# Side-chain choices for a minibinder against an Actinomyces conserved domain protein

The surface covered on this target, a conserved domain protein from Actinomyces, centres on a loop carrying a methionine and a threonine. Beside it lie a helical patch of hydrophobic and charged side chains and a small serine-and-arginine loop. The 93-residue minibinder meets this surface with its first two helices.

Target sequence: MATITRTVTGQLSEVVPFLEAGVLDRSRSASAEAAVDLATSAGGVAVRGFERYSMTGSNRVGMTVTVIQDGPDVHIVGITLGGSQAVFLKLNTIGEEEFLATLDSTISQWEAERPGG

Starting binder: SNVKKILDILQEDLELFAEIVKRYVAENPDATDEELDAIIDKAISNIRNAAQKIIDSLDSELDKKMVKAKEDEVIKDIKKLQKELKKVIKARQ

The two are predicted to dock like this:
């Protein structure tokens, strides 16, 4: 299991589609599998689920992304989980980190492309 | 086309596997030749099984040949990776 937490300036309605596009653009074998949106008085929470399939590992790595509006900012939590065949167990964390890195890179791109940034 | 997407996914799968195994060897000074061989052998077995399922699902003989050629190329590249990583393991000892 691997995790990241990041905070950026932005609105859910813009950040969430940007994250979805960025994750999928960085991995052709990944797919968007789940979407949940909860409206709140503070703006809302968006949850997105992704999977990445590996033919070499004969497995899937899952990633959940939760985006929480907090005033002018959003908090982004990424969590990756995956099982593997016994021979690959020592690689498992690296594979989870590589999938999570697609989210982390997308968030960094958001920061770089903001107005004034 | 559908077959072009299949070939691209096989290529991306190889590239991701290579990155993961390279990182494992780089970050784990205790990695052994035997451990690497087991990882490589299982990955090749998995690719062969996945490619055969894909080939069995295709109607076009040309498409089947293209997937089989890609499978052979991927396996050759995995064996090349194995050879390079054995050099890394040996140089560390």
């Amino acid at each position: 299991m691997a995790t990241i937490t990041r905070t950026v300036t932005g609105q859910l309605s813009e950040v969430v589609p940007f994250l979805e596009a960025g994750v999928l653009d960085r991995s052709r074998s990944a797919s968007a599998e789940a979407a949940v949106d909860l409206a709140t008085s503070a703006g809302g929470v968006a949850v997105r689920g992704f999977e990445r399939y590996s033919m070499t590992g004969s497995n899937r790595v899952g990633m959940t992304v939760t985006v929480i509006q907090d005033g002018p900012d959003v908090h982004i939590v990424g969590i990756t989980l995956g099982g593997s065949q016994a021979v690959f167990l020592k690689l498992n964390t690296i594979g989870e980190e590589e999938f999570l890195a697609t989210l982390d890179s997308t968030i960094s791109q958001w920061e770089a492309e903001r107005p004034g940034g | 086309s559908n077959v072009k997407k299949i070939l691209d996914i096989l290529q991306e799968d190889l590239e991701l596997f290579a990155e993961i195994v390279k990182r494992y060897v780089a970050e784990n000074p205790d990695a052994t030749d035997e451990e690497l061989d087991a990882i490589i052998d299982k990955a090749i077995s998995n690719i062969r099984n996945a490619a055969q399922k894909i080939i069995d699902s295709l109607d076009s003989e040309l498409d089947k040949k293209m997937v089989k050629a890609k499978e052979d190329e991927v396996i050759k590249d995995i064996k090349k990776l194995q050879k390079e990583l054995k050099k890394v393991i040996k140089a560390r000892q």

All structures and effects here are predictions from a model, and none has been measured. Each round is compared with the reference, the best design so far, and replacements carry forward only when they improve on it.

## The central loop and its flanks

Round 1 combines D8Q and N46L. Binder D8, on helix 1, forms a salt bridge with target R28. Binder N46, on helix 2, lies against target T56 and S58 and hydrogen-bonds to Q85 and the T56 backbone. Bottom line on this pair: much poorer predicted binding. The model cannot place the binder reliably, and the two effects cannot be separated here.

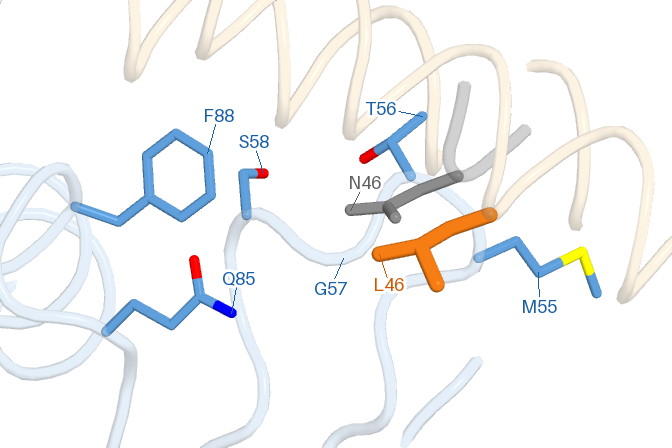
N46L near target T56, S58 and Q85, with the old side chain gray, the new one orange and target residues blue. Throughout, dashed lines are the polar contacts of just the one model drawn; only those that persist from model to model count as bonds in the text.

Round 2 makes N46M alone, changing that same partner of target T56 and Q85. A quick pass on N46M suggests it badly hurts modelled binding. Again no dependable arrangement emerges. Neither methionine nor leucine can reproduce the amide's hydrogen bonds, which probably help position helix 2.

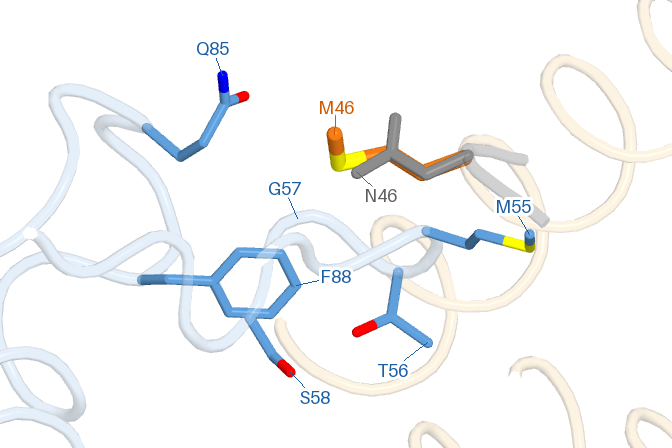
N46M beside target T56, S58 and Q85.

Round 3 tries I20W on helix 1, where isoleucine nestles against target L91, I94 and G95. If I20W is made, binding is likely to be poorer. Tryptophan contacts target K90, L91 and I94 and hydrogen-bonds to T93. Some contacts appear elsewhere, but binder R23 loses target I94, and binder Y24 loses target K90 and L91. The large ring seems to displace its neighbours.

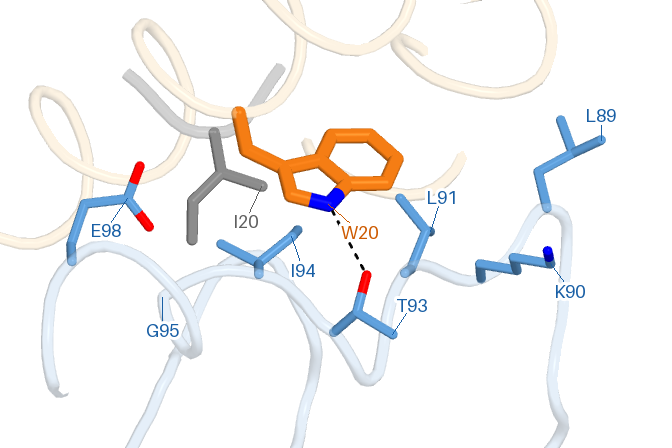
I20W among target K90, L91, T93, I94 and G95.

Round 4 pairs Y24F on helix 1 with K42T on helix 2. The tyrosine covers target K90, L91 and I94, and the lysine lies along target V87 and F88. The variant is predicted to bind about as tightly as the reference. Phenylalanine keeps target K90 and L91, while threonine keeps both of the lysine's partners, so the tyrosine hydroxyl and lysine charge look dispensable in this combination.

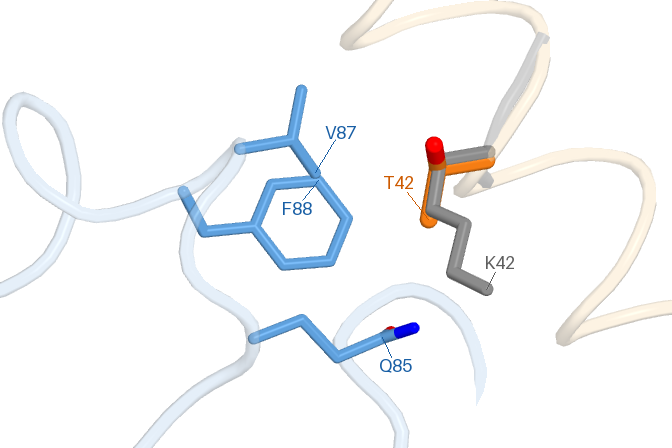
K42T next to target Q85, V87 and F88.

Round 5 brings E12N and I47T. Binder E12, on helix 1, hydrogen-bonds to target S27 and the R28 backbone, while binder I47, on helix 2, rests on target M55 and T56. Carrying both, the binder is expected to interact far more weakly than the reference. The asparagine only grazes target R28, the threonine only grazes target T56, and contacts elsewhere with target M55, V87 and K90 disappear. Both side chains may be too short, though either could dominate.

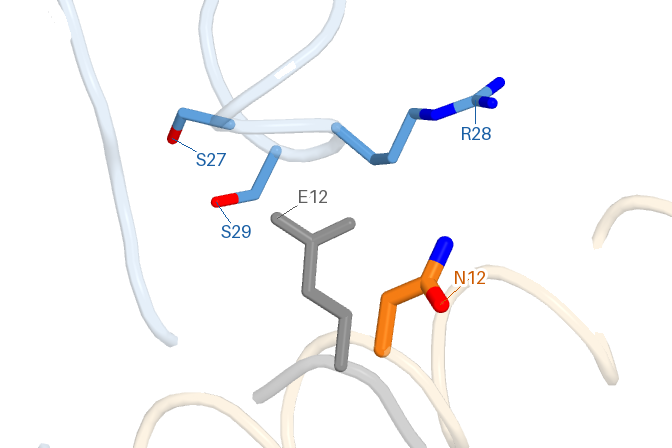
E12N facing target S27, R28 and S29.

Round 6 joins D13F and I39A. Binder D13, on helix 1, hydrogen-bonds to the backbone of target M55 and T56 and to the T56 side chain. Binder I39, on helix 2, touches target F88 and L91. The bottom line is far poorer computed binding. The binder's placement becomes uncertain, perhaps because phenylalanine cannot make those hydrogen bonds, because alanine leaves a hydrophobic gap, or both.

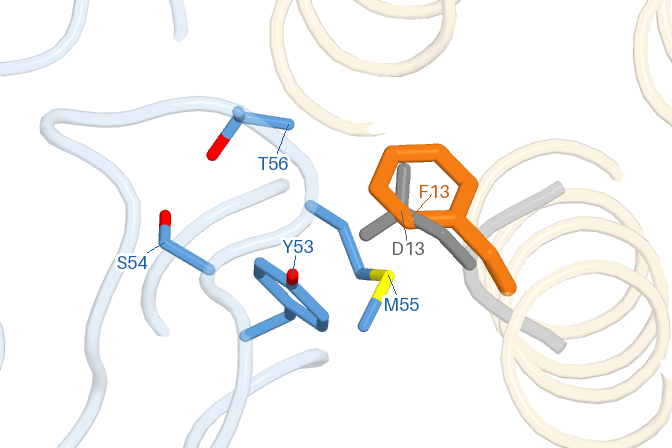
D13F beside target S54, M55 and T56.

Round 7 tests A50E on helix 2, where alanine touches target M55. On a quick pass, A50E seems neutral for predicted binding. Glutamate keeps that contact and reaches target Y53 with a hydrogen bond, a gain possibly offset by the cost of stripping water from its charge.

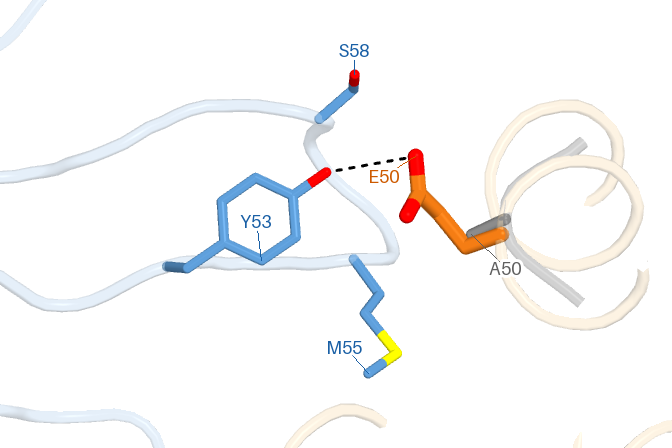
A50E near target Y53, M55 and S58.

## Along the helical patch

Round 8 makes F17N and R23H on helix 1. The phenylalanine leans on target T56, and the arginine contacts target I94 and forms salt bridges with E97 and E98. If both are made, binding is likely to be much poorer. The model gives no trustworthy complex. Lost nonpolar cover and lost charge pairing are both plausible causes.

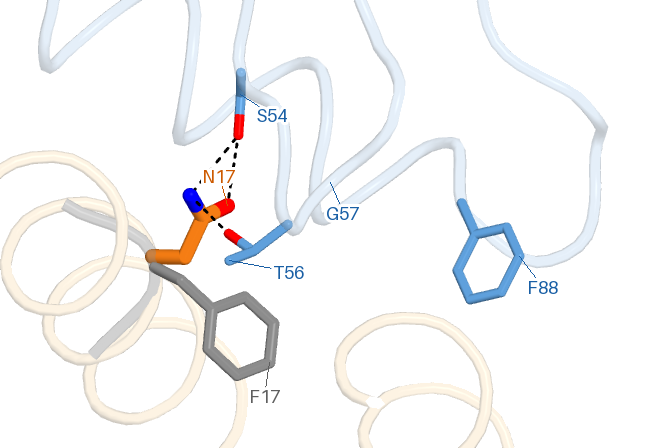
F17N near target S54, T56, G57 and F88.

Round 9 tries Y24E, replacing the ring over target K90, L91 and I94. The modelled complex holds together far less tightly than the reference. No reliable binding geometry remains. Since phenylalanine is tolerated in round 4, this position probably needs a nonpolar surface, even with a target lysine nearby.

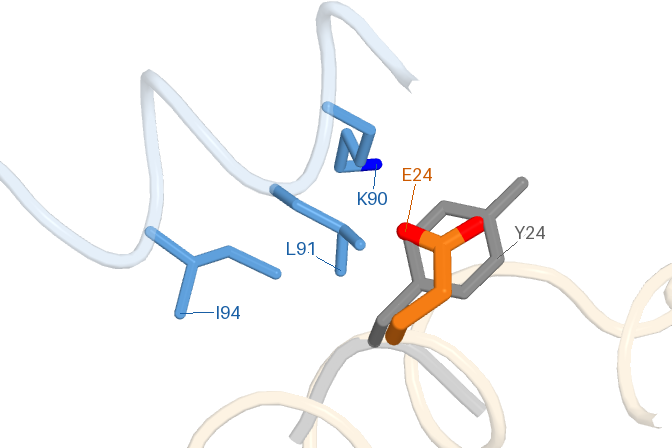
Y24E beside target K90, L91 and I94.

Round 10 introduces A38D on helix 2, where alanine just brushes target V87. Carrying A38D, the binder roughly matches the reference in predicted affinity. Aspartate makes equally little contact, so its charge presumably stays in water.

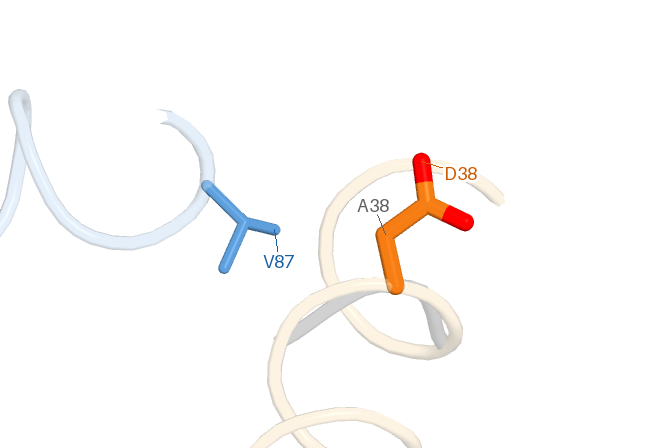
A38D near target V87.

Round 11 makes L16Y on helix 1, where leucine sits against target R52 and E98. Bottom line on L16Y: much poorer predicted binding. Tyrosine keeps both partners, hydrogen-bonds to target R52 and reaches S54, but binder I20 loses target G95. The added bulk may unseat the helix, although the contacts hardly explain so large a drop.

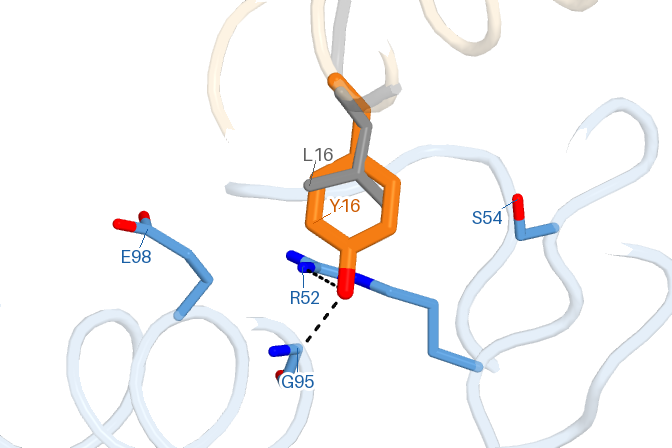
L16Y among target R52, S54, G95 and E98.

## Around the rim

Round 12 combines D8E and L10M on helix 1. The aspartate pairs with target R28, and the leucine touches target M55. At a quick pass, the pair seems to help computed binding, and it becomes the reference. Both positions keep their partners, and binder E12 gains a hydrogen bond to target S29. Longer, flexible side chains may let the helix settle more comfortably, but neither replacement can be credited alone.

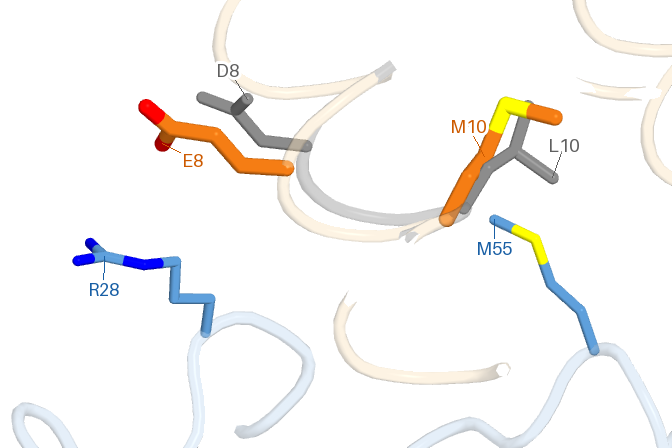
D8E and L10M with target R28 and M55.

Round 13 tests K42M, where the reference's lysine runs along target Q85, V87 and F88. If K42M is made, binding is likely to be poorer. Methionine keeps those neighbours, while binder E12 loses its hydrogen bonding to target S29. The local contacts offer no explanation, and lost charge alone is unconvincing given threonine in round 4.

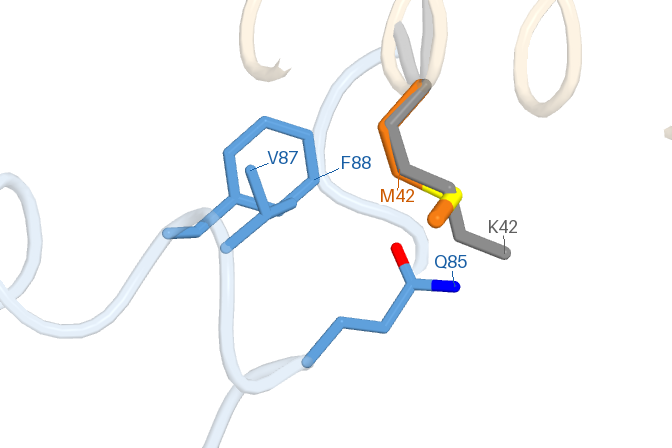
K42M beside target Q85, V87 and F88.

Round 14 makes Q93N at the binder's C-terminus, which has no lasting contact with the target. This variant is expected to bind about as tightly as the reference. Asparagine also stays clear of the interface, which is probably why little changes.

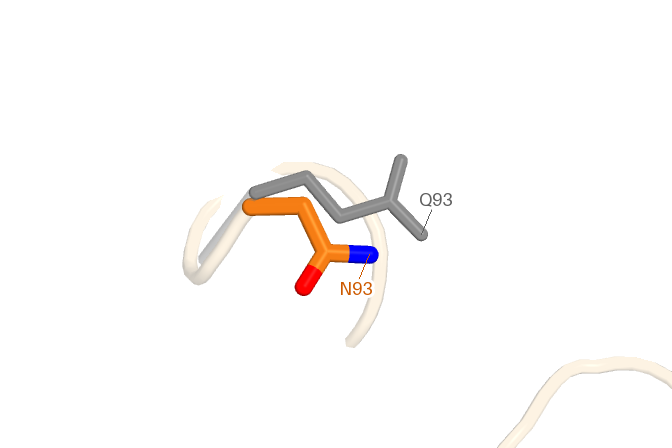
Q93N, with no target residue near enough to show.

Round 15 tries E19R on helix 1, where glutamate sits close to the likewise negative target E98. Carrying E19R, the binder forms a stronger predicted interaction, so the replacement joins the reference. Arginine takes over the salt bridge to target E98 from binder R23, and binder D13 gains a hydrogen bond to target S54. Turning repulsion into attraction is the likely benefit.

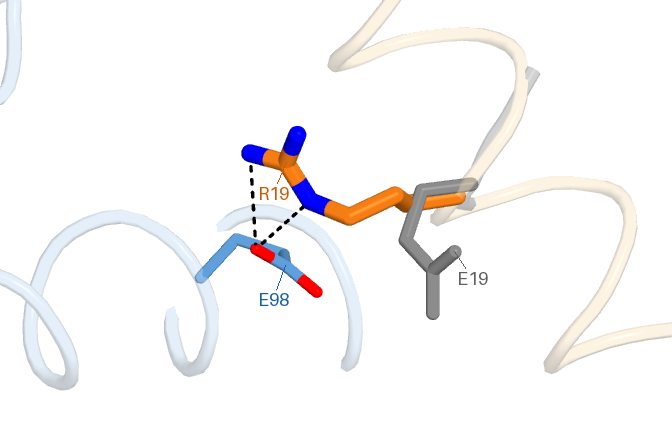
E19R facing target E98.

## Over the central loop

Round 16 pairs A43G on helix 2 with I78V on helix 3. The alanine rests against target T56, which the isoleucine only skims. The bottom line is far poorer modelled binding. Glycine scarcely reaches target T56, and valine makes no lasting contact. Binder N28 gains a hydrogen bond to target K90, but binder E35 loses its salt bridge there, and contacts with target S27 and V87 are lost too. Glycine may loosen helix 2, though its effect is not isolated.

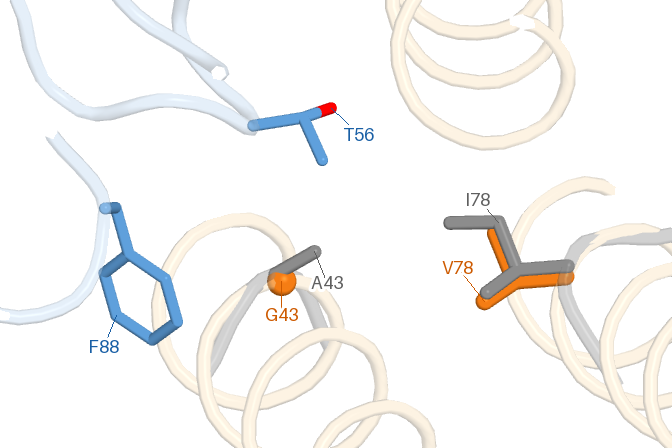
A43G and I78V with target T56 and F88.

Round 17 makes I47F, where isoleucine lies against target M55 and T56. A quick pass on I47F suggests it helps predicted binding, and it is kept. The ring has the same partners and probably fills the space more completely, consistent with the poor showing of the smaller threonine in round 5's pair.

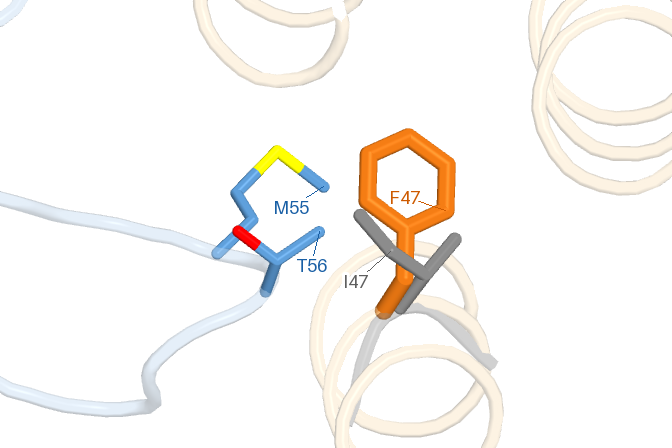
I47F against target M55 and T56.

## What this surface wants

The best design overall carries D8E, L10M, E19R and I47F, and its predicted binding is far better than the starting binder's.

Final binder: SNVKKILEIMQEDLELFARIVKRYVAENPDATDEELDAIIDKAISNFRNAAQKIIDSLDSELDKKMVKAKEDEVIKDIKKLQKELKKVIKARQ

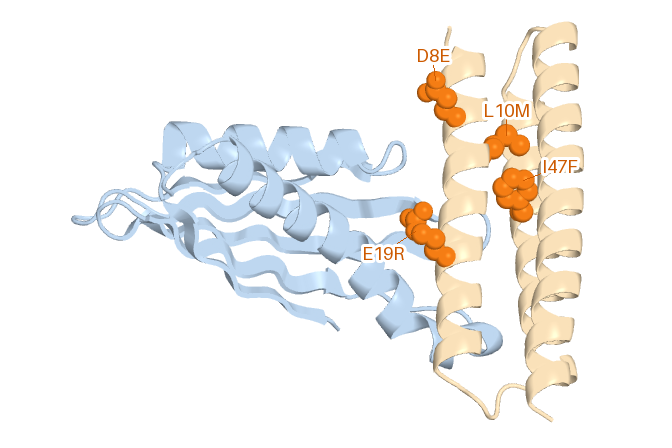
The whole final complex, with the target pale blue, the binder pale orange and side chains that differ from the start as orange spheres.

At target M55 and T56, the predictions favor hydrogen bonds within a nonpolar surround. Binder D13 and N46 supply the bonds, and binder M10, F17, A43 and F47 supply the cover. Single replacements support the choices at binder positions 46 and 47, while the others rest on paired changes.

On the target's helical patch, they favor moderately sized hydrophobic residues at binder positions 16, 20 and 39, an aromatic ring at 24, and arginines at 19 and 23 facing target E98 and E97. Glutamates at binder positions 8 and 12 suit the loop around target R28, and binder positions 38, 50 and 93 tolerate the polar replacements tried.

In the binder, the predictions argue against bulky aromatics at 16 or 20, negative charge at 19 or 24, methionine at 42 and hydrophobic substitutes for N46. They also suggest caution about shrinking any side chain that covers target T56.